# Minibinder mutations against a Bacteroidota tRNA-binding protein

The target was a tRNA-binding protein from Bacteroidota, possibly a single domain of it.

Target sequence: MILDNLFKSFRDLDIRVGTVIDAEFLKKAIKPSYKLKIDFGIIGVLKSSAQITKLYDAEKLVGTQVIAVVNFPKKQVANVMSECLVLGIVNDDEVILLRPDFEVKNGLKIS

Starting minibinder: NMPSSKDMEALAVVIEEVVDNAKTQAERAAILAKHGYTLEKEEQDKDGNAVLTIAVSKKGFRFAVELSKKGGYEIDALN

A model of the two together, with the target as the first chain:
């Protein structure tokens, strides 16, 4: 019963692969962050605020694939309406991005 | 009654004015009032960031706004 609820909770997350098409520093974020625009294919282009400035240069992010949750409520981070949560491994102040092992079509779902 | 994305974006413009121009609770309240917002409460968290509870009387919903000392901010809707 408890495990069934956890599986349902996991399946209810809408987790997709997308390609970063724009990245710039978000000046008025409380913690150092990039504003990202991410192409999720048929879902569309979504914005995100991501605290990934320590390990990643903005210009090198463009064209790379990321994994994000796309069905959380939107959040206003400084002047950006963040529409998805980019997933990463948090190790102290470093965030290492999750990526697909092979390049794949944008908008495919993680399960 | 929940705020829309437009409601949060409108507040963000006013918060930009607050972070650029106000140093005190009274100054923040005055700028907010000019734009139809009520500063109901201001607290400090453990990091020294201000946490504002802001009401829009015409709409019946409230926001929590966190402000850092360096002028960073973020906005959450309150139930």
């Amino acid at each position: 019963m408890i495990l069934d609820n956890l599986f349902k909770s996991f399946r209810d997350l809408d987790i997709r692969v997308g390609t970063v098409i724009d990245a710039e520093f978000l000046k008025k974020a409380i913690k150092p962050s990039y504003k990202l625009k991410i192409d999720f294919g048929i879902i569309g282009v979504l914005k995100s605020s991501a605290q990934i400035t320590k390990l990643y240069d903005a210009e090198k992010l463009v064209g790379t694939q990321v994994i994000a949750v796309v069905n959380f409520p939107k959040k206003q981070v400084a002047n950006v309406m963040s529409e998805c949560l980019v997933l990463g491994i948090v190790n102290d102040d470093e965030v290492i991005l999750l990526r697909p092992d092979f390049e794949v079509k944008n908008g495919l779902k993680i399960s | 009654n929940m705020p829309s994305s437009k409601d949060m974006e409108a507040l963000a413009v006013v918060i930009e004015e607050v972070v650029d121009n106000a140093k005190t609770q009274a100054e923040r309240a005055a700028i907010l009032a000019k734009h139809g917002y009520t500063l109901e409460k201001e607290e400090q968290d453990k990091d020294g960031n201000a946490v504002l509870t802001i009401a829009v009387s015409k709409k019946g919903f409230r926001f929590a706004v966190e402000l850092s000392k360096k002028g960073g901010y973020e906005i959450d809707a309150l139930n």

All structures and binding outcomes described here were computed rather than measured.

## The binder's fourth strand and first helix

The first design, G71W+I75S, was predicted to bind far worse than the starting binder, which served as the parent (the best design so far). In the parent, I75 on the fourth strand lay against target Q76 and hydrogen-bonded to it backbone to backbone, while G71 only grazed target K28. The mutant could not be placed reliably on the target. Serine removes most of a nonpolar side chain and tryptophan adds bulk where there was none, so either could be responsible.

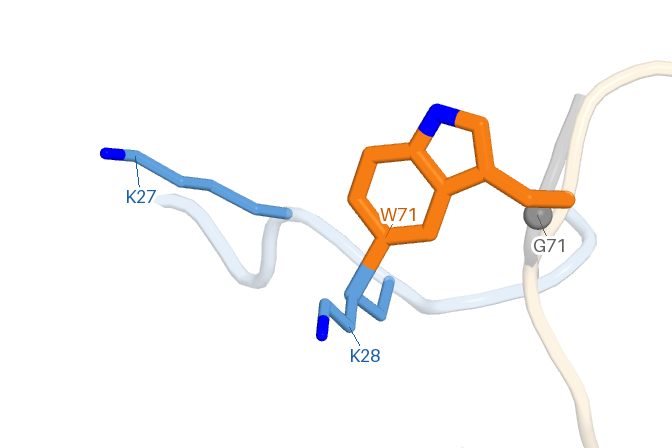
G71W beside target K27 and K28, with the old side chain in gray, the new one in orange and target residues in blue, as in all the close-ups. In every panel, a dashed line is a polar contact in that particular model; the discussion ignores those that don't recur across predictions.

S5E+D76S left predicted binding about the same. Binder S5, on the first helix, had scarcely reached target K74 and M81, whereas glutamate touched both and formed a salt bridge with K74. Binder S76 gave up the aspartate's salt bridge to target K75, and binder E74 picked up target V77. Gain and loss may have cancelled out, and the parent was kept.

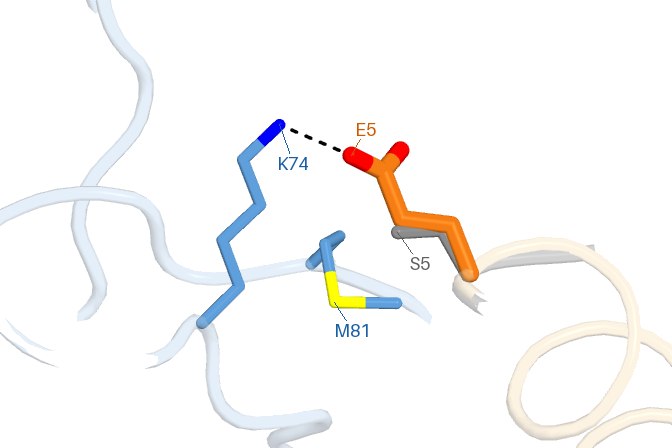
S5E with target K74 and M81.

With Y73R+I75N, the modelled interface deteriorated sharply. Binder Y73 had rested against target K28 and A78, paired with their backbones, and made further hydrogen bonds to the backbone of A78 and N79. The mutant had no dependable binding mode. Arginine brings positive charge near a lysine, and asparagine suits a strand less well than the isoleucine that had met target Q76, so both are plausible causes.

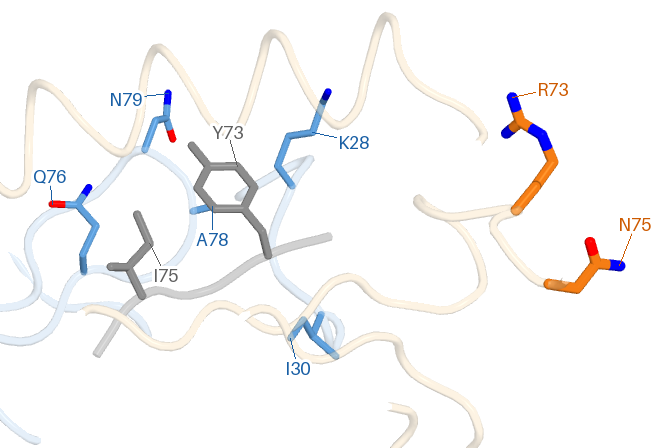
Y73R+I75N laid onto the parent's pose, with target K28, I30, Q76, A78 and N79.

E16V+E74I also came out far behind in the prediction. Binder E16 had formed a salt bridge with target K28, and binder E74 another with target K75. Neither hydrophobic replacement can pair with a lysine's charge, which may be why no convincing complex emerged.

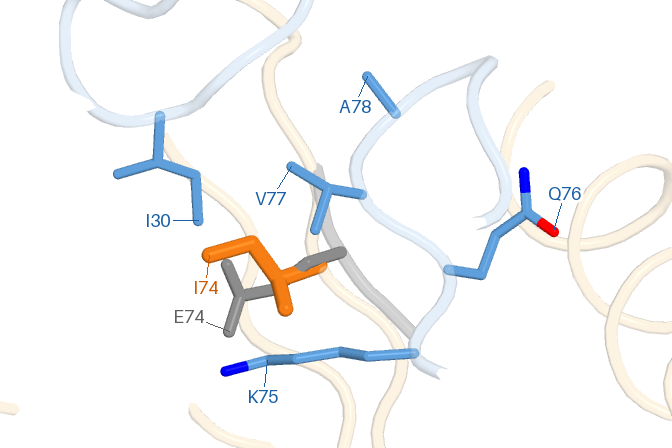
E74I with target I30, K75, Q76, V77 and A78.

## The helix face and the strand's side chains

M8W+N49I was predicted to bind worse. Binder M8 had stretched from the helix across target Q76 and M81, while N49, in a binder loop, only brushed target I30. The mutant's position was uncertain. A rigid indole may not fit where a flexible methionine did, although the loop mutation could have contributed.

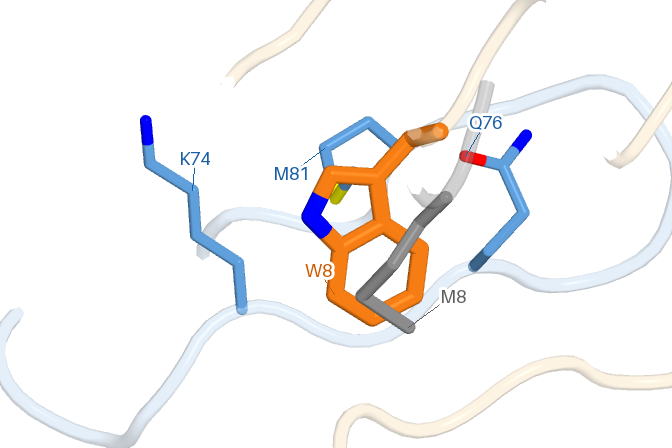
M8W with target K74, Q76 and M81.

The pair M8K+E16D was predicted to be harmless, though no improvement on the parent. Binder K8 still lay against target Q76 and M81, presumably using its aliphatic stem much as methionine had, and the shorter D16 still reached target K28. Elsewhere, binder E74 gained contact with target V77, binder D76 lost its salt bridge to target K75, and binder Y73 lost one of its hydrogen bonds to target A78. Keeping a slender chain and a negative charge was apparently enough.

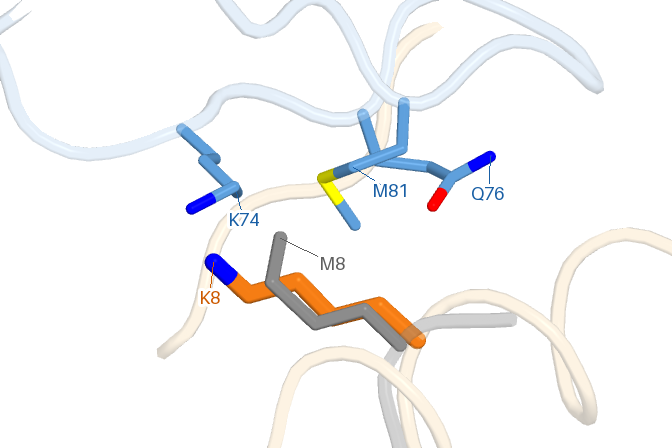
M8K with target K74, Q76 and M81.

E9L+Y73F came out behind in the prediction. Binder F73 kept the ring contacts and backbone pairing with target K28 and A78 but lost the additional hydrogen bonds to the A78 and N79 backbone, as expected on removing the hydroxyl. Binder L9, like the glutamate before it, was marginal to the interface. Binder E74 gained target V77, but the salt bridge from binder E16 to target K28 disappeared, so the hydroxyl may not be the whole explanation.

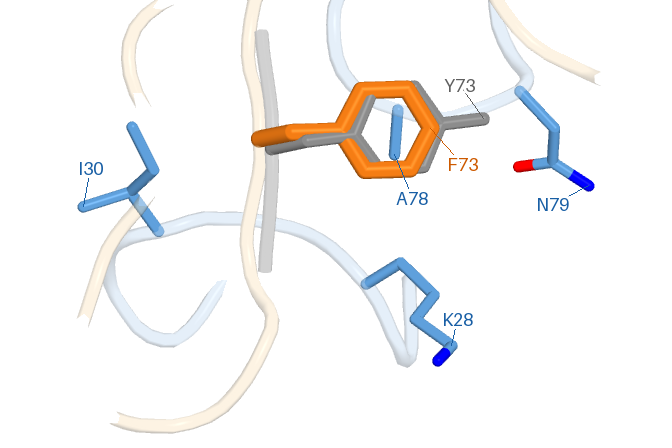
Y73F with target K28, I30, A78 and N79.

The modelled interface deteriorated greatly with A12Q+Y73L. Binder A12 had sat against target Q76, where a longer glutamine might be crowded, and leucine offers neither tyrosine's ring for target K28 and A78 nor its hydroxyl. No trustworthy pose remained. Together with the arginine and phenylalanine designs, this suggested that the ring helps hold the binder in place, though none changed position 73 alone.

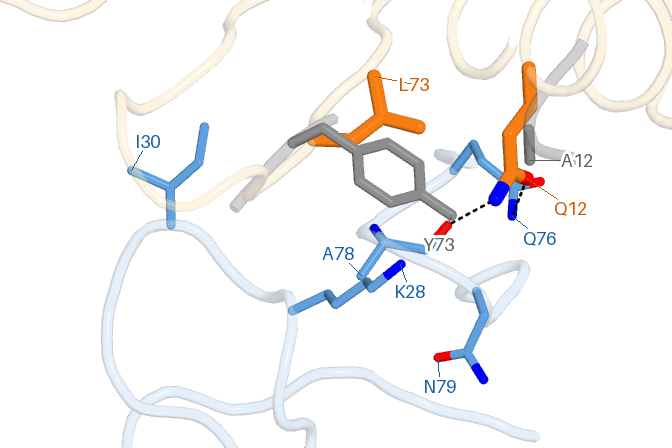
Y73L+A12Q with target K28, I30, Q76, A78 and N79.

E74K+D76A was predicted to be very harmful. Both binder acids had formed salt bridges with target K75, and the mutations removed one charge and reversed the other, leaving the binding mode unresolved. Since losing D76 had been tolerated in S5E+D76S, the likelier culprit was a lysine facing a lysine, or the loss of both acids at once.

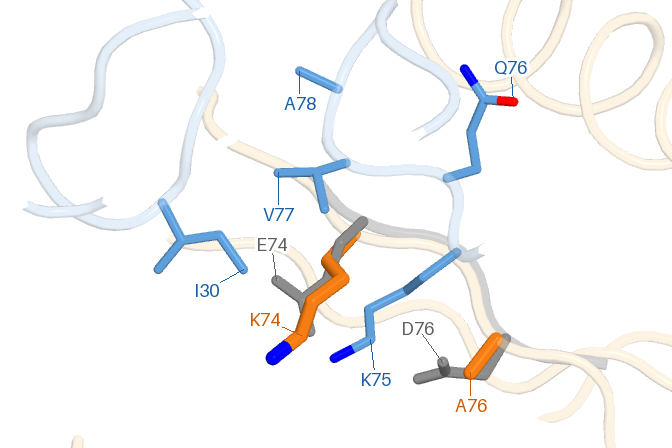
E74K+D76A with target I30, K75, Q76, V77 and A78.

For M8F+A50P, the prediction was worse binding. Binder M8's contacts with target Q76 and M81 gave way to an uncertain placement, as they had with tryptophan. That fits a site unsuited to aromatic rings. However, although binder A50 had no lasting contact with the target, proline could have altered its loop.

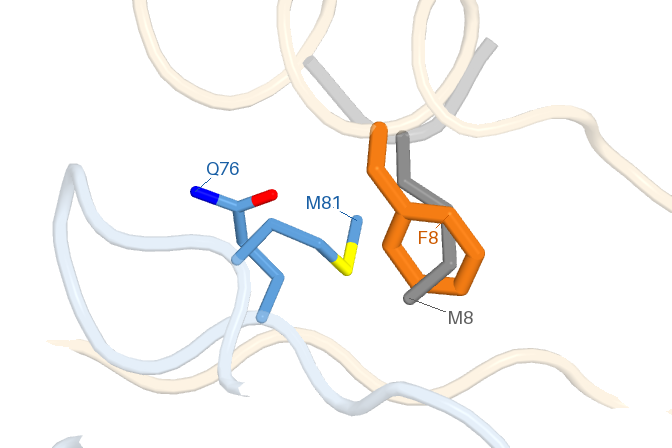
M8F with target Q76 and M81.

## The start of the helix and its surroundings

With S5D+E66F, the modelled interface improved, and this design became the parent. Where serine had hardly made contact, binder D5 formed a salt bridge with target K74 and leaned on M81. On the third strand, F66 touched target I30 less than the glutamate had, while binder E74 gained target V77. The new charge pair is the most visible explanation. Glutamate had made it too, without a net gain, but that design had also given up D76.

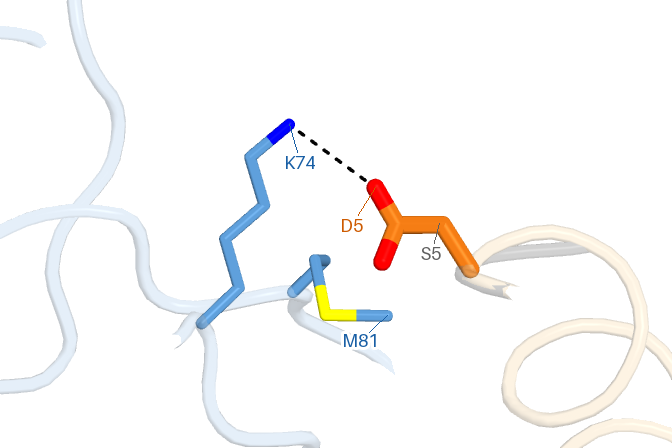
S5D with target K74 and M81.

E16R+I75L was predicted to bind much worse than the new parent. Binder E16 had lain along target K28 and paired with its charge, which arginine would repel. Leucine keeps position 75 hydrophobic but moves the branch point of the side chain that had met target Q76. With no reliable complex to inspect, the two effects could not be separated.

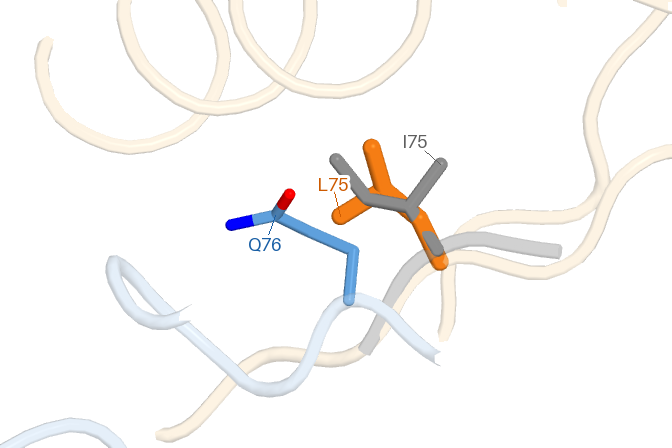
I75L with target Q76.

D5I+I75Q was predicted to be harmful. Binder I5 touched target K74 and M81 but could not form the salt bridge. Binder Q75 still contacted target Q76 but lost the backbone hydrogen bond, and binder Y73 lost its backbone pairing with target A78, suggesting that the strand had loosened. Binder M8 and S68 also lost target M81 and I30, respectively. New contacts from binder E16 to target N79 and binder F66 to target I30 apparently did not compensate.

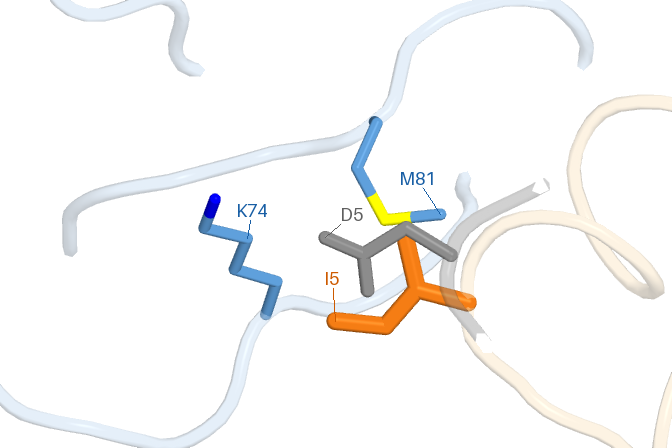
D5I with target K74 and M81.

## Outlying positions and the Q76 patch

P3A+T53L came out ahead in the prediction and replaced the parent. Neither the loop position 3 nor position 53 on the second strand made consistent contact with the target, before or after. Binder M8 even lost its contact with target M81, and binder Y73 a hydrogen bond to the target A78 backbone. The contacts do not explain this gain, which might have come from within the binder's own fold.

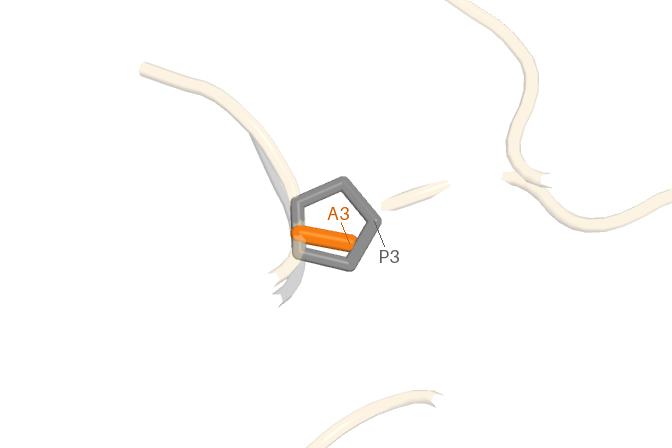
P3A, with no target residue close enough to be drawn.

M8L+K70H was predicted to bind better and was carried forward in turn. By this stage binder M8 only skimmed target Q76 and M81, whereas leucine settled against both. Position 70, in a binder loop, stayed out of steady contact as either residue. Leucine favors helices and is less flexible than methionine without an aromatic ring's bulk, so it probably helped, although it was not tested alone.

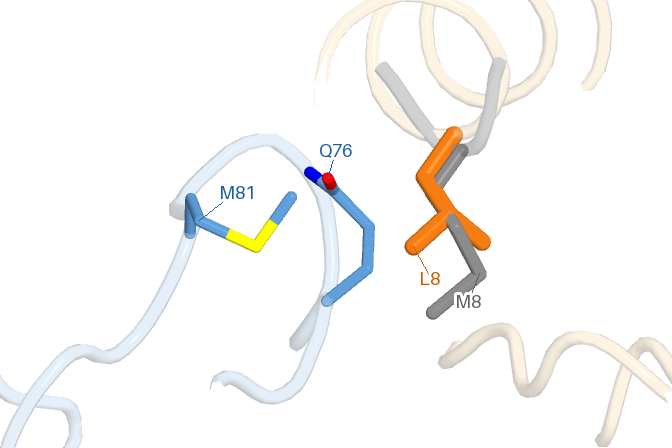
M8L with target Q76 and M81.

Under E74Q+I75A, the modelled interface deteriorated. Binder E74 had touched target I30 and formed a salt bridge with target K75, while neutral Q74 lost both and touched target V77 instead. Binder A75 kept the backbone hydrogen bond with target Q76 but lost the side-chain contact. Backbone pairing thus seemed unable to make up for the missing charge and packing, and the parent stayed.

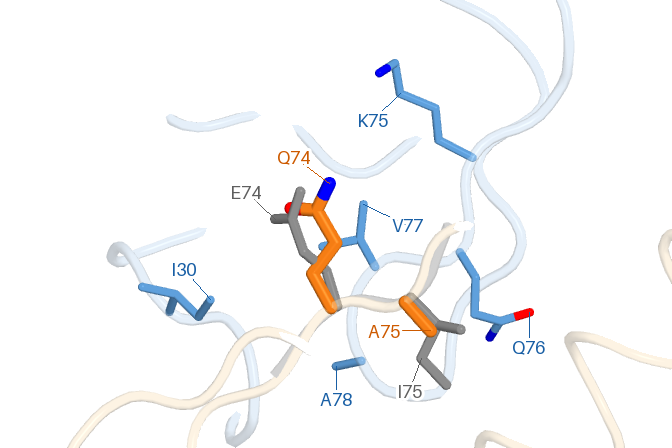
E74Q+I75A with target I30, K75, Q76, V77 and A78.

## What the target wants from a binder

The best design overall carried P3A+S5D+M8L+T53L+E66F+K70H. It had a confidently modelled interface and was predicted to bind far better than the starting binder.

Final sequence: NMASDKDLEALAVVIEEVVDNAKTQAERAAILAKHGYTLEKEEQDKDGNAVLLIAVSKKGFRFAVFLSKHGGYEIDALN

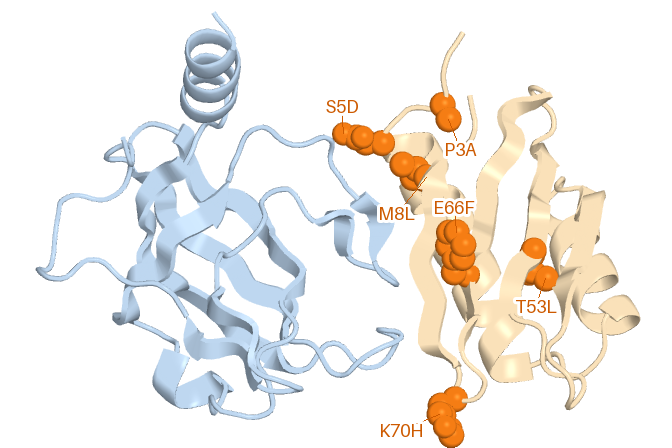
The whole final complex, with the target in pale blue, the binder in pale orange and side chains that differ from the start as orange spheres.

The predictions favor a binder strand that pairs with the target backbone at K28, Q76 and A78. On that strand, they favor tyrosine at 73, for its ring and hydroxyl, and isoleucine at 75, whose β-branched, nonpolar side chain suits a strand and covers target Q76. Every design that replaced either fell behind, even with phenylalanine or leucine, though always alongside another mutation.

They also favor acids facing the target's lysines: binder D5 for K74, E16 and D20 for K28, and E74 and D76 for K75. Aspartate was tolerated at 16, D76 looked more dispensable than E74, and D20 was never varied. Along the helix, the preferred arrangement was leucine at binder position 8 against target Q76 and M81, with the small A12 beside it.

The changes to avoid, as far as these paired mutations can show, are aromatic bulk at binder position 8, neutral or positive residues at 16 and 74, and any disturbance of Y73 or I75.